# Mutating a nanobody against a class I SAM-dependent methyltransferase

An arginine on a β-strand was the most distinctive residue of this site on the target, a class I SAM-dependent methyltransferase, and the starting nanobody's CDR3 loop lay against it. Around it were a loop proline, an acidic loop and several aromatic side chains. All the structures and changes in binding described here came from computation, and none was measured.

Target sequence: MEQRTRAGYAGTGPGAITPDGCAVELYARLPVGSEPDVIAGAVPAGARILELGCGVGRMTHALLERGFEVTAVDESPEMLERVRGARTICGQVERLDLGETFDVVLLASFLVHAGDPEVRRGMLRTCVRHLAEGGCVLIQREGADYHTNVPRQRVDPAGFTVRIVSVEAVGDGVDSVYAEYEFPDATWTQTFRSRPLTPEQFETALAEEGLRVDRYLTEDGIWVRAVPVG

Starting nanobody: QVKLQESGGGLVQPGESLTLSCAVSVRDFSLYYFGWYRQAPGKQREMVASISSSGKTSYLDSVKGRFTVSRDNTKNTVKLQMNSLKPEDTAIYYCNAGPYSGPSAYEYWGQGTQVTVSS

Modelled complex:
Amino acid sequence: MEQRTRAGYAGTGPGAITPDGCAVELYARLPVGSEPDVIAGAVPAGARILELGCGVGRMTHALLERGFEVTAVDESPEMLERVRGARTICGQVERLDLGETFDVVLLASFLVHAGDPEVRRGMLRTCVRHLAEGGCVLIQREGADYHTNVPRQRVDPAGFTVRIVSVEAVGDGVDSVYAEYEFPDATWTQTFRSRPLTPEQFETALAEEGLRVDRYLTEDGIWVRAVPVG
Amino acid sequence: QVKLQESGGGLVQPGESLTLSCAVSVRDFSLYYFGWYRQAPGKQREMVASISSSGKTSYLDSVKGRFTVSRDNTKNTVKLQMNSLKPEDTAIYYCNAGPYSGPSAYEYWGQGTQVTVSS
């Protein structure tokens, strides 16, 4: 059996695991928090949303319930099999060109922290390319201390434990993160790479691609509304 | 920044009740989930009760029916009503909070309040 895994990424646990180490069944079990409320409060009702990196559709389904029109993109066909009620597109976010525009482009799941700066630049270009006049990009960032205070863990209100077990520098400003997800009946692990970005570094990366921060939507700086410069 | 301050702990007799309160200093209180954890001497910290941003609750089996967690989004407080207290409920109780649920969620913690149920 061949596991299609990117260099520097890994995952263990029951079921299908994507090339970036994400377990499909794990992500299908994860609850939706308040993220859809943050998004809904920042955009017009009924907006057409391009969701980049939708995974199994946790956010997708919540946005559909709130009356948004969602086009959901993920590189993993196994993830997309779980998405219901939305148009799905299987492809790499950083290379996507649909030839159409949307009122909102959503870059969630910490994708902006891609270790390879060219991948990040490509993802940001995808956001700009698909943005209608007057539209906005919504970006989910890591919290300021995500790469510190390790090891740490929490028990989610849905009844599972998340552990950030280790964070190790692997050069060029990139960290390797090892996480565990423990449920009563199964345990998953994931190793992935992430580039921490200070607010200044994040804003510089946006500016390089023609975007500026319109406002930080949450007190912790995790959710950001960005708009074209100009 | 996010600050959590527990109050309401103390010394009680078995069968009595206590109400713990957590005052939360944060702009977007309604977006946060909250939990109450406890840690007895020599034991690991354990989740006692939690409440999501939408009001869904979860409880440790040994406290179900005795403890009730609630939140007041107007006053930015979280409460734990503890009824029918037993000596095994003796612990430091901590309030915690996170802005979002999910695999990488970040949490904030209070300093704790002591609950002692005499044996």
């Amino acid at each position: 059996m061949e596991q299609r895994t990117r260099a520097g990424y890994a995952g263990t646990g029951p079921g299908a695991i994507t090339p970036d180490g994400c377990a499909v069944e794990l992500y299908a079990r994860l609850p939706v928090g308040s993220e859809p409320d943050v998004i809904a409060g920042a955009v017009p009702a009924g907006a057409r949303i391009l969701e980049l990196g939708c995974g199994v559709g946790r956010m997708t389904h919540a946005l559909l319930e709130r009356g948004f029109e969602v086009t959901a993109v993920d590189e993993s066909p196994e993830m997309l099999e779980r998405v219901r009620g939305a148009r799905t597109i299987c492809g790499q976010v950083e290379r996507l060109d649909l030839g159409e525009t949307f009122d909102v482009v959503l870059l969630a799941s910490f994708l902006v922290h891609a270790g390879d700066p060219e991948v990040r630049r490509g993802m940001l270009r995808t956001c700009v390319r698909h943005l209608a006049e007057g539209g906005c990009v919504l970006i989910q960032r890591e919290g300021a201390d995500y790469h510190t205070n390790v090891p740490r863990q929490r028990v989610d209100p849905a009844g599972f434990t998340v552990r950030i077990v280790s964070v190790e520098a692997v050069g060029d400003g990139v960290d390797s993160v090892y996480a565990e997800y423990e449920f009563p009946d199964a345990t998953w692990t994931q190793t992935f790479r992430s580039r921490p970005l200070t607010p200044e570094q994040f804003e510089t990366a946006l500016a390089e691609e023609g975007l500026r921060v319109d406002r930080y939507l949450t007190e912790d700086g995790i959710w950001v509304r960005a708009v074209p410069v100009g | 920044q996010v600050k959590l301050q527990e109050s309401g702990g103390g010394l009680v007799q078995p069968g009595e009740s206590l109400t713990l309160s957590c005052a939360v200093s944060v702009r977007d209180f309604s977006l946060y989930y909250f939990g109450w954890y406890r840690q007895a001497p020599g034991k690991q910290r354990e989740m006692v009760a939690s409440i999501s941003s939408s009001g869904k609750t979860s409880y440790l089996d040994s406290v179900k029916g005795r403890f009730t967690v609630s939140r007041d989004n107007t006053k930015n407080t979280v409460k734990l009503q503890m009824n029918s207290l037993k000596p095994e409920d003796t612990a430091i109780y901590y309030c915690n909070a996170g802005p979002y649920s999910g695999p990488s969620a970040y949490e904030y913690w209070g300093q704790g309040t002591q609950v002692t149920v005499s044996s």

Residues are numbered sequentially along each chain, without an antibody scheme. The arginine was target Arg154, the proline was Pro157, and the acidic loop included Thr218, Glu219 and Asp220. Every mutation was made in the binder, on the best design so far, called the current lead.

1. Arg27→Leu + Tyr100→Ile came out behind the starting design in the prediction. In CDR1, Arg27 had rested against target Glu219 and hydrogen-bonded to it through the backbone, while Tyr100 in CDR3 had contacted target Glu35, Thr218, Ile222 and Trp223. The candidate could not be placed reliably, so its contacts were unknown and neither mutation could be blamed alone. Both were dropped.

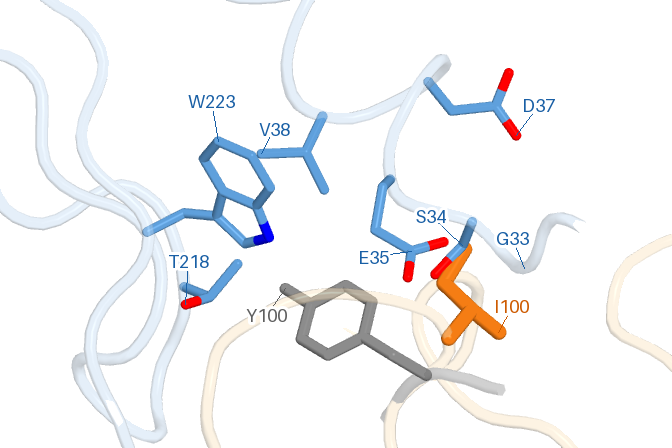
Tyr100→Ile is overlaid on the earlier design's pose, with the old side chain in gray, the new one in orange, and target residues including Glu35, Thr218 and Trp223 in blue. Only one of the repeated predictions is pictured each time, with dashes for its possible hydrogen bonds; a bond that most other predictions lack is treated as absent in the text.

2. Gly102→Leu + Ala105→Gly, both in CDR3, was predicted to bind better and became the current lead. Position 102 exchanged a backbone hydrogen bond to target Arg154 for nonpolar contact with target Leu30. Position 105 also left Arg154 and now only grazed target Tyr146 and Arg152. Elsewhere, binder Tyr100 gained a hydrogen bond to target Asp156, while binder Tyr33 and Ser50 lost touch with Pro157. The meeting of the leucines may have helped, but the mutations were never tested apart.

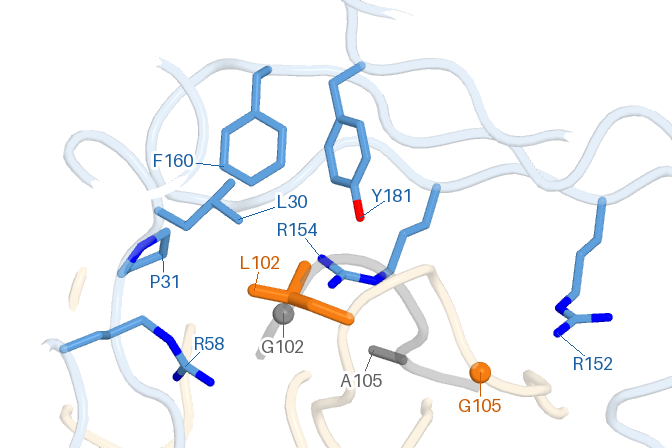
Gly102→Leu + Ala105→Gly is shown with target Leu30, Pro31, Arg152 and Arg154.

3. Ser104→Asn scored far above the current lead and was carried forward. In that lead, this CDR3 serine had touched target Val162 and made a backbone hydrogen bond to Arg152. The pose shifted, and the asparagine settled against target Phe110 and Tyr146, hydrogen-bonding to Glu142 and pairing backbone to backbone with Gly143. Binder Tyr33 and Ser50 also regained Pro157. The amide probably suited this spot because it could lie against aromatic rings while donating a hydrogen bond to a carboxylate.

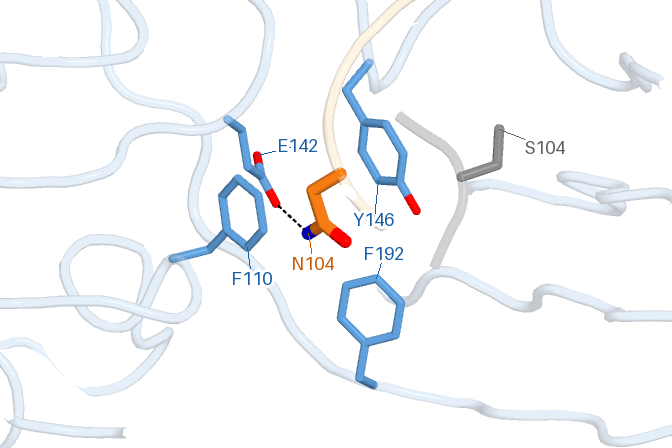
Ser104→Asn is shown among target Phe110, Glu142, Tyr146 and Phe192, with the old binder overlaid on the new pose.

4. With Asp28→Ser + Leu31→Tyr in CDR1, predicted binding was weaker, and the current lead stayed. Asp28 had touched target Thr218 and hydrogen-bonded to the backbone of Glu219, despite their like charges; serine made no lasting contact. Leu31 had lain against target Ser34 and Val38, and tyrosine reached further, to Thr218, Asp220 and Trp223, with a hydrogen bond to Asp220. The pose also moved. Either the lost aspartate or the bulk of the new ring could have outweighed those added contacts.

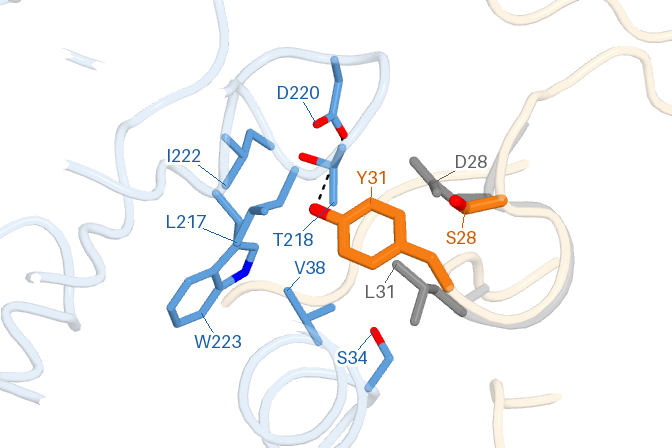
Asp28→Ser + Leu31→Tyr is shown with target Ser34, Val38, Thr218, Asp220 and Trp223.

5. Gly98→Phe fell far behind in the prediction and was discarded. This CDR3 glycine had no stable contact with the target, whereas the phenylalanine leaned on Arg154. Binder Tyr33 lost its hydrogen bond to that arginine, and binder Pro99 lost its contact with it. An aromatic ring often pairs well with arginine, but here it seems to have displaced better partners, and the loop may also have needed glycine's flexibility.

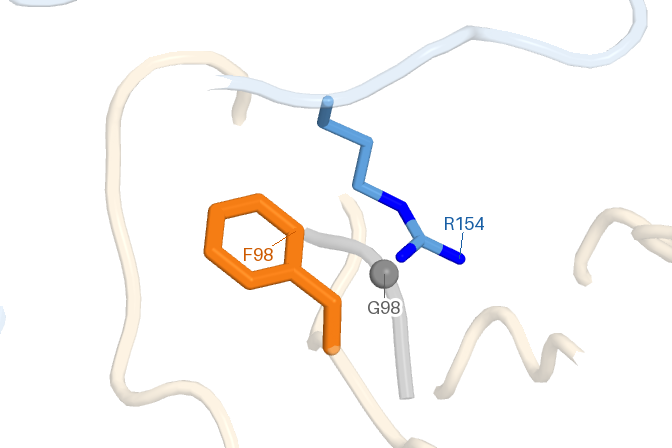
Gly98→Phe is shown beside target Arg154.

6. Tyr100→Asp + Leu102→Phe scored below the current lead and was not kept. Tyr100 had contacted target Glu35 and Ile222 and hydrogen-bonded to Thr218 and Asp220, but aspartate merely brushed Gly33, Ser34 and Arg154. In a shifted pose, position 102 left target Pro31 for Val162 and the strand from Arg152 to Arg154. A short carboxylate was plausibly a poor substitute among acidic neighbors, although the phenylalanine may have shared the cost.

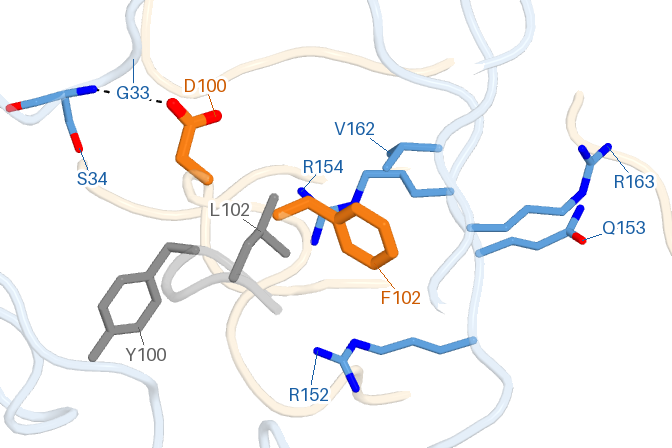
Tyr100→Asp + Leu102→Phe is shown with target Gly33, Ser34, Arg152, Gln153 and Arg154, with the old binder overlaid on the new pose.

7. Ser30→Asn + Asn104→Gln was predicted to bind far worse and was set aside. Position 30 in CDR1 had no persistent target contact before or after. Glutamine preserved the asparagine's interactions with target Phe110, Glu142, Gly143 and Tyr146, and even added Phe192. Further away, binder Asp28 slipped off Thr218 and binder Pro99 off Arg154. The longer side chain might have nudged the loop, but the contacts did not explain so large a drop, and the mutation at 30 could not be excluded.

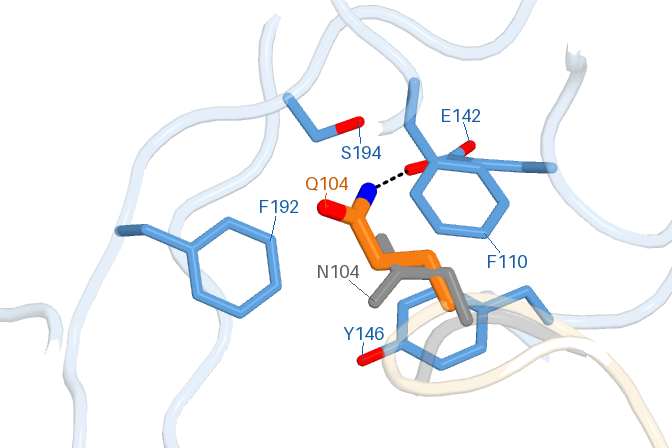
Asn104→Gln is shown among target Phe110, Glu142, Tyr146 and Phe192.

8. Tyr108→Glu, at the end of CDR3, made predicted binding far weaker and was rejected. The tyrosine had held no steady contact with the target, and the mutant's placement was too uncertain to interpret. The ring may have supported the loop, or the new charge may have been unwelcome near the acidic part of the site, but the contacts established neither.

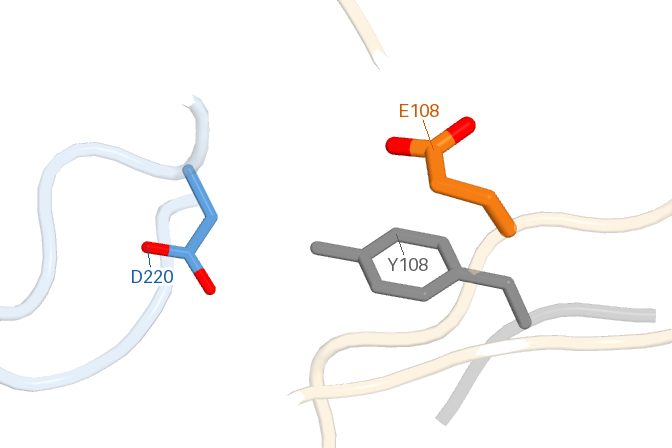
Tyr108→Glu is shown with target Asp220.

9. Tyr32→Trp + Tyr106→His scored far below the current lead, which remained in place. Tyr32 in CDR1 had hydrogen-bonded to target Asp220. Tyr106 in CDR3 had rested on target Asp145 and Arg152 and hydrogen-bonded to Asn149. No dependable pose emerged for the candidate. Both replacements stayed aromatic but lacked the phenolic hydroxyl, so lost hydrogen bonds at either position were a possible cause.

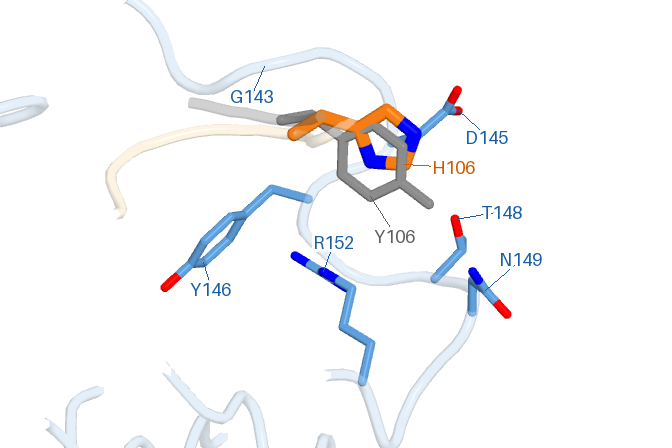
Tyr106→His is overlaid on the earlier design's pose near target Asp145, Tyr146, Asn149 and Arg152.

10. Ser58→Leu came out ahead in the prediction and became the current lead. The CDR2 serine had made no regular contact, whereas leucine reached target Pro157. Binder Ser52 also met that proline, and binder Glu107 gained a salt bridge to target Arg152. A proline ring offers a small nonpolar surface, which leucine probably covered better than a short polar side chain could.

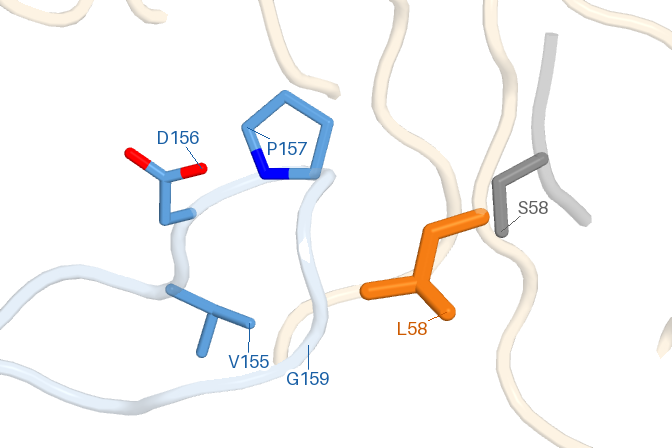
Ser58→Leu is shown with target Val155, Asp156, Pro157 and Gly159.

11. Leu58→Gly was predicted to bind worse, so the leucine was retained. Removing the side chain removed its contact with target Pro157, with no other contact changes. Since both serine and glycine failed to engage the proline and both scored below leucine, nonpolar reach was the likeliest explanation.

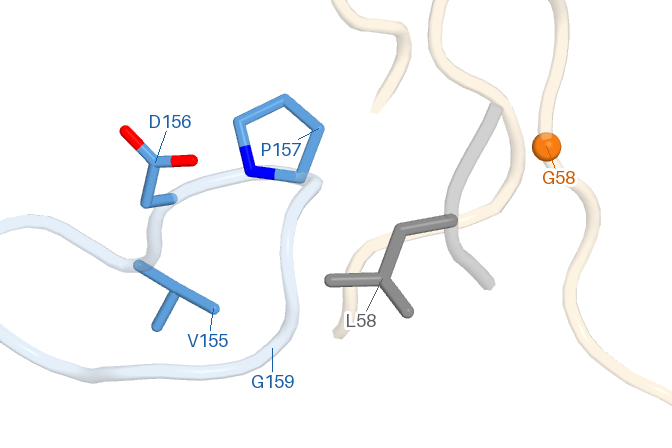
Leu58→Gly is shown with target Val155, Asp156, Pro157 and Gly159.

12. For Ser101→Tyr, predicted binding was far weaker, and the candidate went no further. This CDR3 serine had hydrogen-bonded to target Glu35 and Gln140 while touching Ile222. Tyrosine kept Ile222 and reached Phe110 and Tyr146, but gave up those hydrogen bonds. Binder Tyr32 and Tyr33 also lost theirs, to target Asp220 and Arg154 respectively. A hydroxyl carried at the end of a ring apparently could not serve the same polar partners.

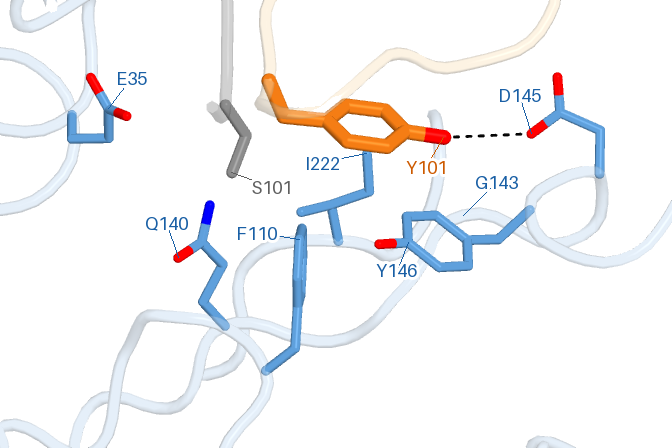
Ser101→Tyr is shown among target Glu35, Phe110, Gln140, Tyr146 and Ile222.

13. Ser101→Phe came out far behind in the prediction and was also dropped. The ring lay against target Ser34, Glu35, Val38, Thr218, Ile222 and Trp223, but could not replace the serine's hydrogen bonds. Binder Tyr32 again lost its bond to Asp220. The two aromatic replacements found different neighbors and both scored poorly, which suggested that this position favored a small polar residue over extra contact surface.

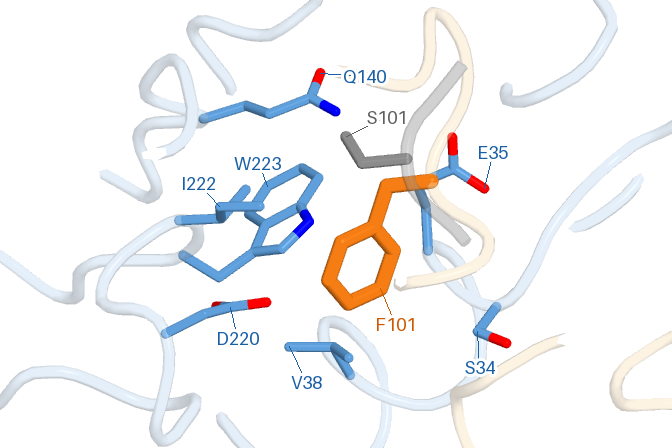
Ser101→Phe is shown among target Ser34, Glu35, Val38, Gln140, Ile222 and Trp223.

14. Tyr100→Phe scored far below the current lead, and the tyrosine stayed. Without the hydroxyl, the ring still touched target Glu35 but lost both contact and hydrogen bonding with Thr218 and Asp220. Binder Pro103 also came away from target Leu30. Because only the hydroxyl was removed, this was the clearest sign that it held the ring against the acidic loop.

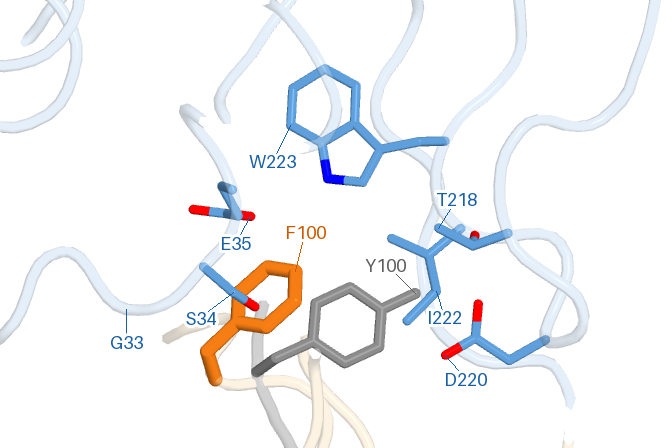
Tyr100→Phe is shown with target Glu35, Thr218, Asp220 and Trp223.

The best design overall was candidate 10, carrying Ser58→Leu + Gly102→Leu + Ser104→Asn + Ala105→Gly. It was predicted to bind far better than the starting nanobody, and its interface was modelled with confidence.

Final nanobody: QVKLQESGGGLVQPGESLTLSCAVSVRDFSLYYFGWYRQAPGKQREMVASISSSGKTLYLDSVKGRFTVSRDNTKNTVKLQMNSLKPEDTAIYYCNAGPYSLPNGYEYWGQGTQVTVSS

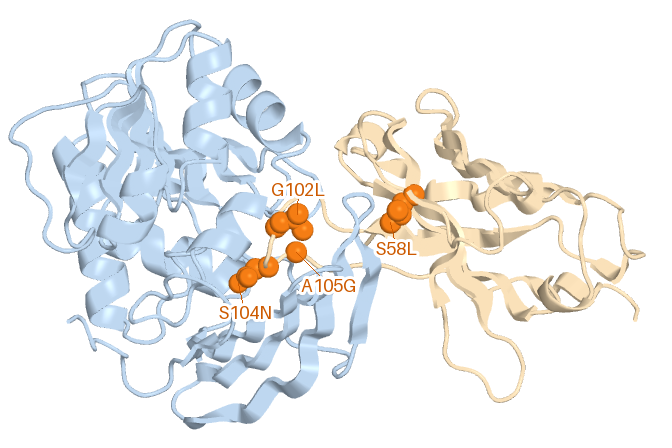
The whole final complex is shown with the target in pale blue, the binder in pale orange and the side chains that differ from the start as orange spheres.

Against this target, the predictions favored a CDR3 with precisely placed polar groups: tyrosine at 100 for target Thr218 and Asp220, serine at 101 for Glu35 and Gln140, and asparagine at 104 for Glu142 and its aromatic neighbors. They also favored nonpolar leucine at binder position 58, over target Pro157. Leucine at 102 and glycine at 105 were supported only as a pair. In the final model, binder Tyr33, Pro99 and Glu107 surrounded target Arg154, while binder Asp28, Tyr32 and Tyr106 supplied further hydrogen bonds, though none of these was mutated alone.

The predictions argued against aromatic bulk at binder positions 98 and 101, removing the hydroxyl at 100, and placing glutamate at 108. Larger side chains that gained contacts while existing hydrogen bonds disappeared were usually predicted to bind worse.